# Substitutions in a minibinder against a DUF6285 domain-containing protein

The binder covers a mostly helical surface of its target, a DUF6285 domain-containing protein from Pseudomonadota. Leucines, isoleucines and aromatic rings make much of this surface hydrophobic, with charged side chains alongside them.

Target sequence: MQEQPTSPEILETVAAYLRDVAMPQLEGHAAFTARVAANAVDLVRREIELREASDCAEKERLVALLGHDGELEKLNADLAAAIREDRMDIEAPKLLSHLWQTSLEKLAIDQPRYASYRAALEETPEW

Starting binder, 70 residues: MSDKEEARRLRRKAYEAIAEFWAKGPIDGELEAPFLKFLASLARGKLKSPEEVREALEPFFDRFGIVLPD

The two are predicted to dock like this:
């Protein structure tokens, strides 16, 4: 007997059912709503799979840039203040690469099929 | 103020806005893709004049209600 599927595996199956089975049998508002539900299920799946590692990496970069630890929301507010008050070198490659990497990882969770995101992946330099 | 100084000031405000956006919590994917496009253009050296920087930041003006000084 196989073990129980993981939460991400269950969500993947539900989204596939909605797109491949339910949506073709629906029309109008119901078909649209099924697509929205499938997208929401996929979003939750990606959050479960990716968010913790992404948040950890974001925090590590912020600690390196700011020189102190804290919660992500406060660290990001501190970064904004440091930039605003000219306490951060905006020409520093580490700042640009941090902003880039954070945006990339959040889009990988939120909108990985977005056309401008896909284009940006092809343009990412090695910094 | 020279053009180089103005371009840097606009870039500083954009970086600040990006960092503040993430400090606020909930993610809006419609805003993250424009951030990537802006940063990619900047990394490649494509935005040298204040006008080029303003044009790249235009998606942020209406969405965030950001007023950039002229």

All structures and binding effects here are predictions from evaluating computer-built interfaces, and none is measured.

The binder's first helix lays Y15 against target I83, I90, L95, L96 and L99, while its second sets L36 among target W100, L104, L107 and their neighbours. Each variant carries one substitution and is compared with the reference, meaning the best design so far.

## Charged contacts on both helices

One would expect the E32R variant to bind the target more weakly than the starting design. Binder E32, on the second helix, rests against target K106 and L107, close to the like-charged D110. Arginine might relieve that repulsion, but would also put a positive charge beside K106. The variant yields no reliable structure, so the cause stays open.

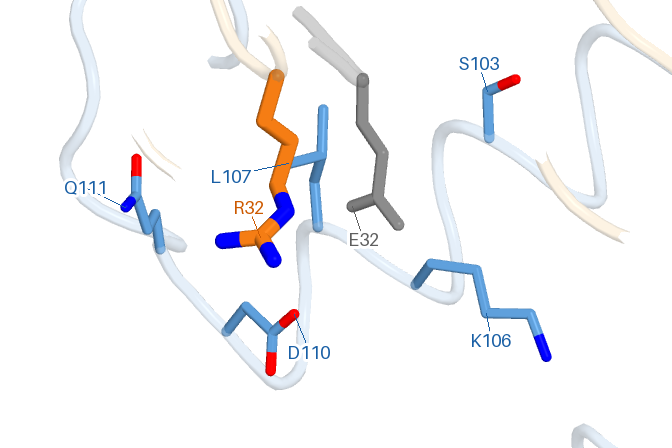
E32R near target K106, L107 and D110, with the old side chain in gray, the new one in orange and target residues in blue. These views use one predicted model apiece and draw its polar contacts as dashes; the text counts only contacts that most of the models share.

The short version for E16M: likely worse binding. On the first helix, E16 touches target I83 and forms a salt bridge with R84. Methionine cannot keep that charge pairing, which may account for the loss, although the model is too uncertain to show where it sits.

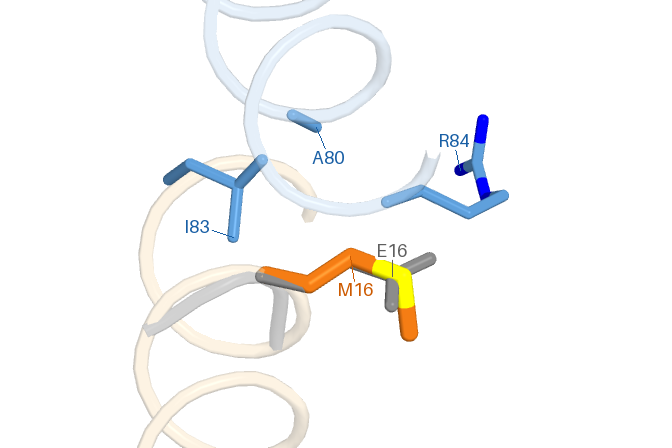
E16M beside target A80, I83 and R84.

For E16W, predicted binding is about on par with the reference. Tryptophan also gives up the salt bridge, but it lies against target A80 as well as I83 and R84. Its broad ring may recover in packing what is lost in charge, as the flexible methionine apparently does not.

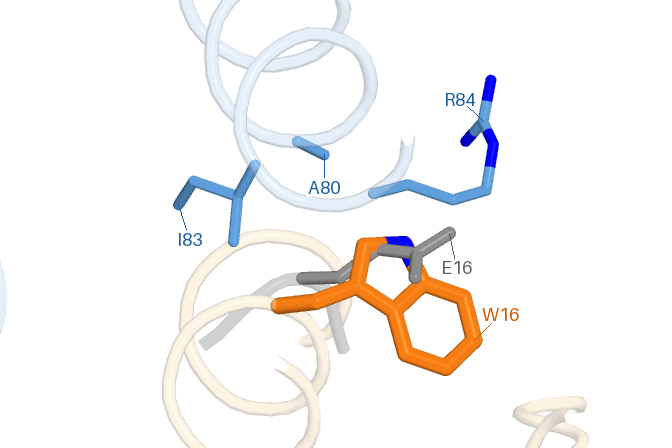
E16W with target A80, I83 and R84.

The R12N variant can be expected to bind less tightly than the reference. R12 reaches from the first helix across target I83 and I90 and pairs with D86. A short, neutral asparagine seems poorly suited to either job, though there is no dependable pose to confirm this.

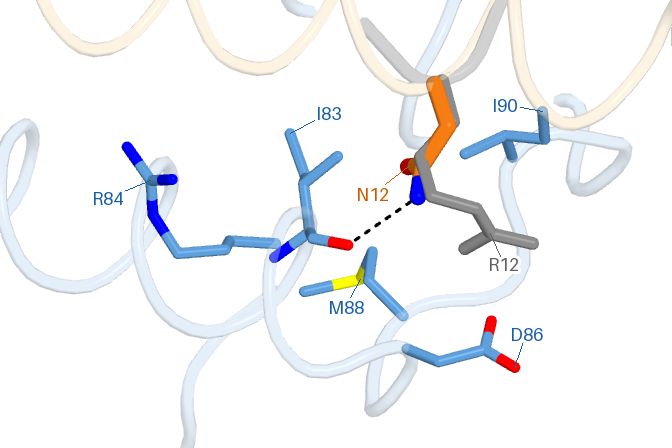
R12N near target I83, D86 and I90.

In brief for E16F: likely no real change. Like tryptophan, phenylalanine trades the salt bridge for a ring against target A80, I83 and R84. Elsewhere, binder R11 picks up target I90 and binder A23 loses A77. An aromatic side chain again looks like an even exchange, and the starting design remains the reference.

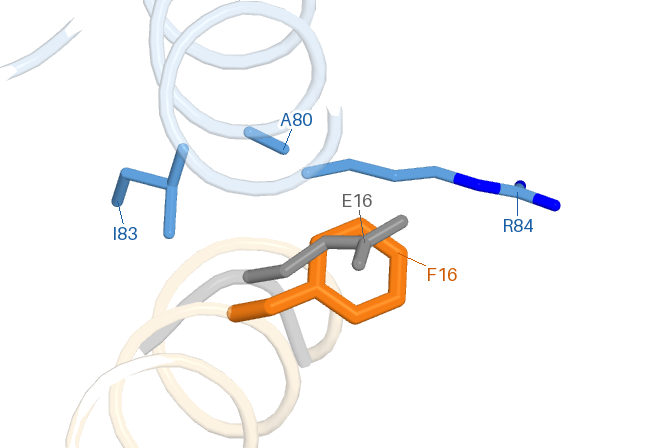
E16F alongside target A80, I83 and R84.

## The second helix and the surface around target W100 and Y114

With A40Q, computed binding is far stronger than that of the reference. Alanine touches only target W100. Glutamine keeps that contact, extends to S116 and A120, and hydrogen-bonds to E123 and the backbone of S116. Its length and amide tip plausibly let it engage polar partners that a methyl group cannot.

The surrounding packing shifts too. Binder F35 gains target L99 and binder L42 gains W127, while binder Y15, W22 and L39 lose target L95, S103 and L96, respectively. A40Q is carried forward in the new reference.

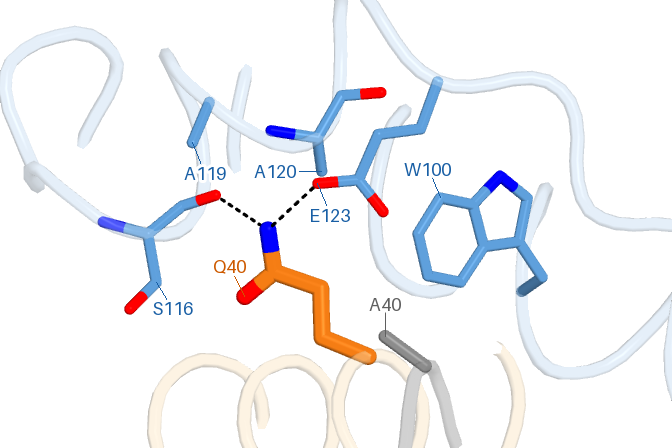
A40Q among target W100, S116, A120 and E123.

One would expect L39I to bind far more weakly than this reference. Leucine contacts target L99 and W100, whereas isoleucine keeps only W100. Binder F35, L42 and A43 also come away from target L99, W127 and P125, respectively. Since the two side chains are the same size, moving the branch next to the backbone probably disturbs the fit along the helix.

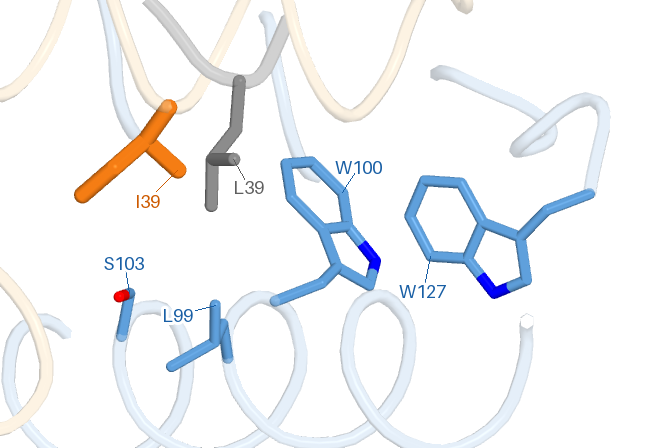
L39I beside target L99, W100 and W127.

The short version for A33W: likely much worse binding. In the reference, A33 sits against target Y114. Tryptophan adds L107, and binder W22 regains target S103, but binder F35 loses L99. The contacts alone do not explain so large a drop, though the bulky ring may keep the helix from seating closely.

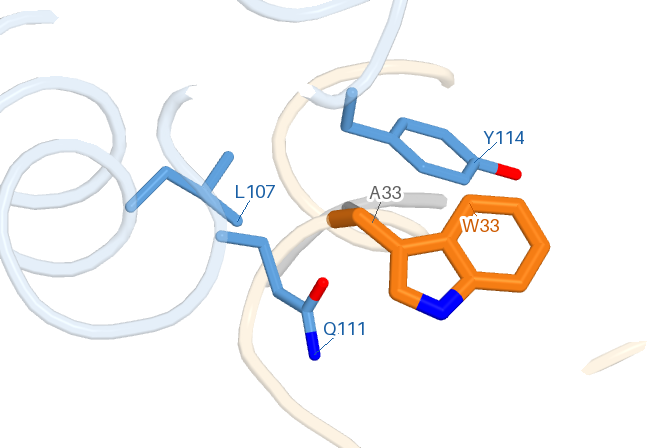
A33W near target L107, Q111 and Y114.

For K37Q, modelled binding roughly matches the reference. Lysine only grazes target S116, and glutamine makes fuller contact with it. That small addition seems to count for little, and K37 stays.

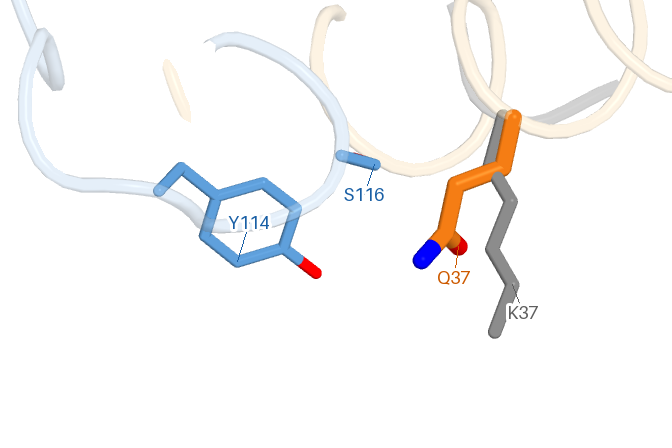
K37Q with target Y114 and S116.

The L39Y variant is expected to bind much less tightly than the reference. Tyrosine still touches target L99 and W100, but binder W22 and F35 both lose L99. New contacts from binder E16 to target I83 and from binder E32 to D110 do not compensate. Together with L39I, this suggests that leucine's particular shape lets other binder residues close around target L99.

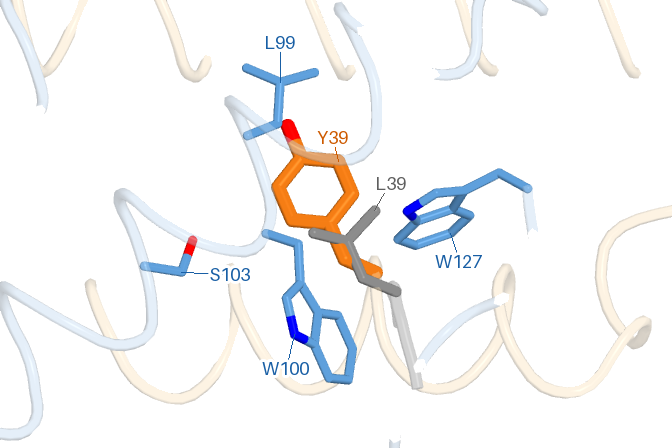
L39Y among target L99, W100, S103 and W127.

In short for A33L: likely far worse binding. Leucine replaces the methyl group facing target Y114, and the complex can no longer be modelled with confidence. With both an aromatic and an aliphatic replacement faring badly, the simplest inference is that position 33 has little spare room.

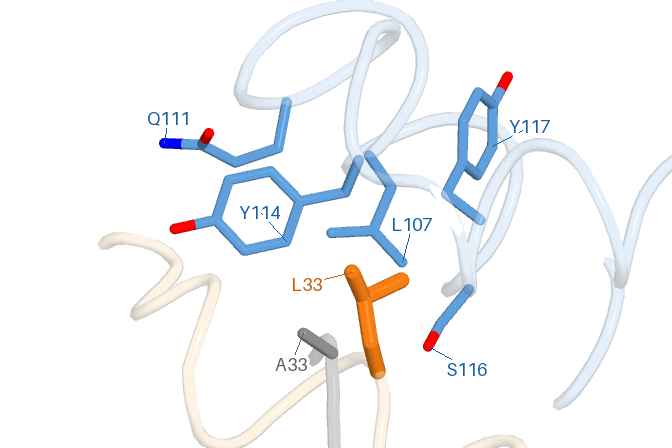
A33L near target L107, Y114 and Y117.

## Helix contacts around target N76 and L107

In the case of A23N, predicted binding falls far below the reference. A23, near the end of the first helix, lies against target N76 and A77. Asparagine keeps N76 and hydrogen-bonds to the backbone of E73, but leaves A77. Binder E20 also loses its salt bridge to target R84, and binder W22 loses N76 and L99. The new hydrogen bond seems to come at the expense of the neighbours' fit.

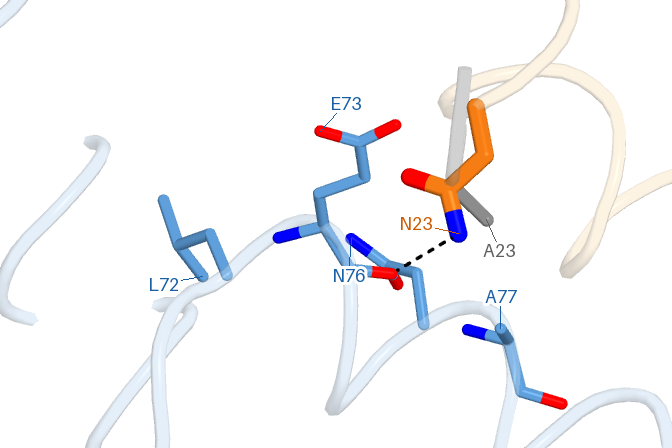
A23N beside target E73, N76 and A77.

One would expect L36T to bind far more weakly than the reference. From the second helix, leucine contacts target W100, S103, L104, L107, Y117 and A120. The shorter, more polar threonine reaches only L107, probably leaving a hydrophobic pocket underfilled. Binder F35 loses target L99 as well. Gains elsewhere, including a backbone hydrogen bond between binder A43 and target E126, do not make up the difference.

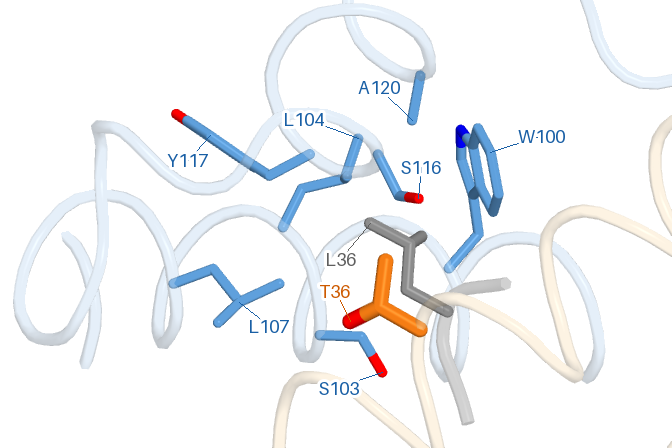
L36T among target W100, L104, L107, Y117 and A120.

The short version for A23Y: likely much worse binding. Tyrosine gives up target A77, spreads over L72, E73 and N76, and hydrogen-bonds to E58 and K106. Yet the losses seen with asparagine recur: binder E20 parts from target R84, and binder W22 from N76 and L99. Both larger residues appear to displace this end of the helix, whatever contacts they make themselves.

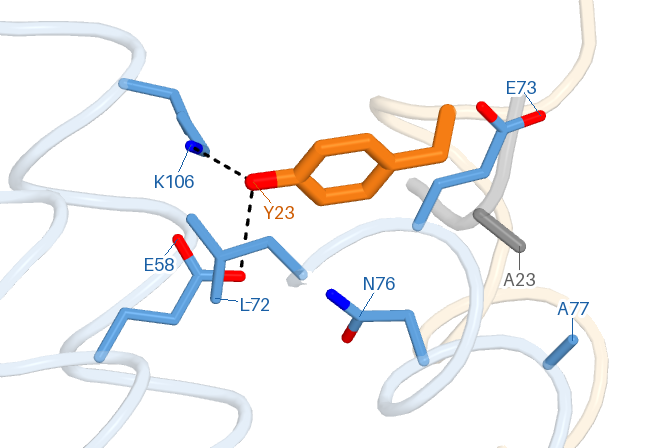
A23Y with target E58, E73, N76 and K106.

## The connecting loop and the polar flanks

For P26K, computed binding is stronger than that of the reference. Proline, in the loop between the two helices, has no lasting contact with the target, and lysine merely brushes K106. Binder I27 now meets target D110, although binder D28 comes near that same negative charge and binder W22 loses L99. The contacts give no clear explanation, but removing proline's backbone constraint may let the loop settle better. P26K joins A40Q in the reference.

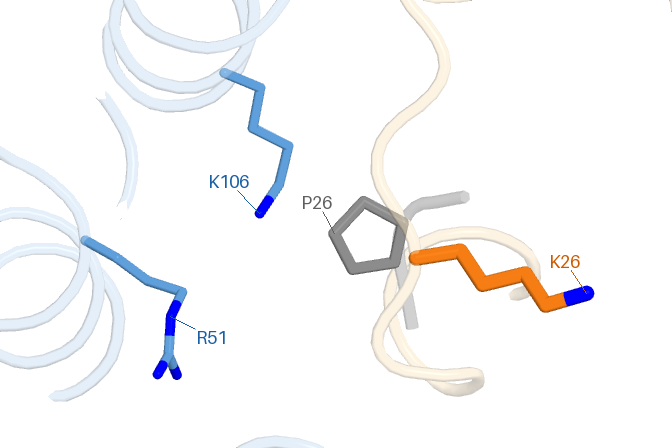
P26K shown with target R51 and K106.

The K37E variant is expected to bind about as tightly as the updated reference. Where lysine skims target S116 from the second helix, glutamate contacts and hydrogen-bonds to both Y114 and S116. Binder W22 also recovers target L99. The new bonds may only repay the cost of stripping water from the carboxylate, and the substitution is not kept.

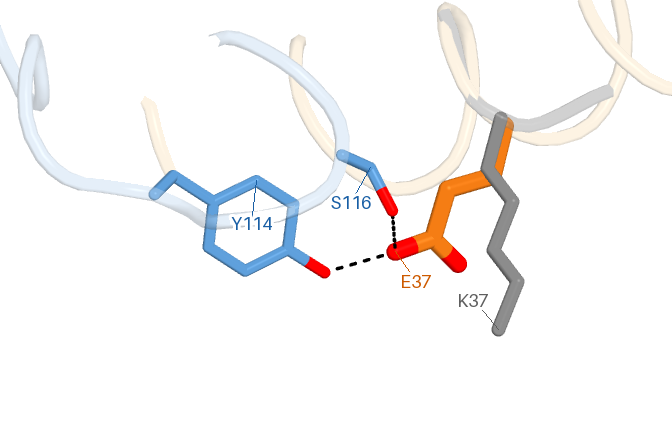
K37E beside target Y114 and S116.

## The first helix near target I90

In brief for R11Y: likely no change. Arginine forms a salt bridge with target E91, whereas tyrosine makes only glancing contact with I90. Binder W22 regains target L99, and binder E16 loses A80. This salt bridge appears dispensable, but with nothing gained overall, R11 stays.

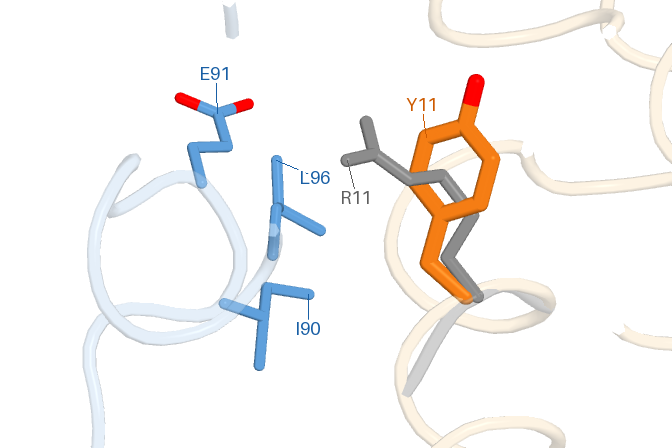
R11Y near target I90, E91 and L96.

With Y15V, predicted binding is far weaker than that of the reference. Tyrosine spans target I83, I90, L96 and L99, while valine reaches only the isoleucines. Binder R8, E16 and L39 also lose target I90, A80 and W127, respectively. Hydrophobic character alone seems insufficient here without the reach of the ring.

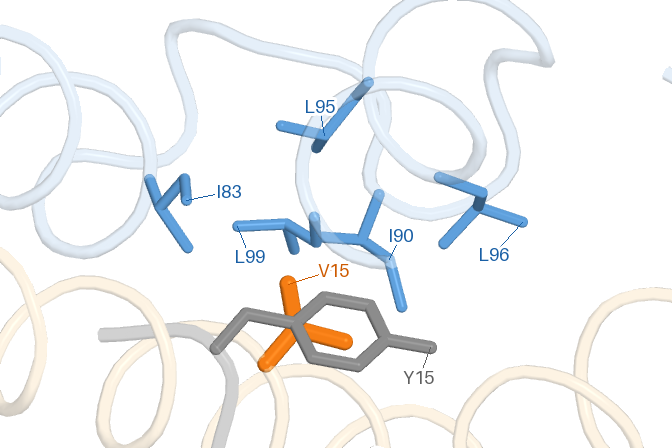
Y15V among target I83, I90, L96 and L99.

## The interface as a whole

The best design carries A40Q and P26K. Its interface is modelled with confidence, and it is predicted to bind far better than the start.

Final sequence: MSDKEEARRLRRKAYEAIAEFWAKGKIDGELEAPFLKFLQSLARGKLKSPEEVREALEPFFDRFGIVLPD

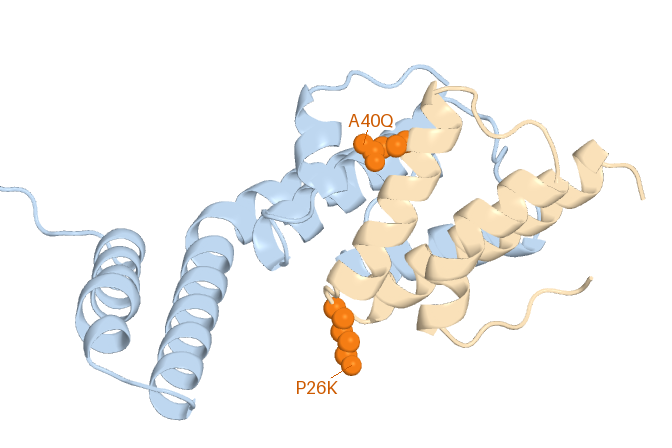
The final complex, with the target in pale blue, the binder in pale orange and the side chains from P26K and A40Q as orange spheres.

The predictions favor a binder that fills the target's hydrophobic surface with well-matched shapes: a large ring at position 15, leucine at 36 in the pocket by target W100 and L107, and leucine at 39 against target L99 and W100. They also favor glutamine at 40, which reaches hydrogen-bond partners at target S116 and E123, and lysine over proline at loop position 26.

Among the binder's charged residues, R12 and E32 are best kept, on the limited evidence of one uncertain model each. Position 16 accepts glutamate or an aromatic ring better than methionine, while 11 and 37 tolerate the substitutions tried. The changes to avoid, as modelled, are shortening 15 or 36, reshaping 39, and enlarging the alanines at 23 and 33, even when the larger side chain brings new contacts of its own.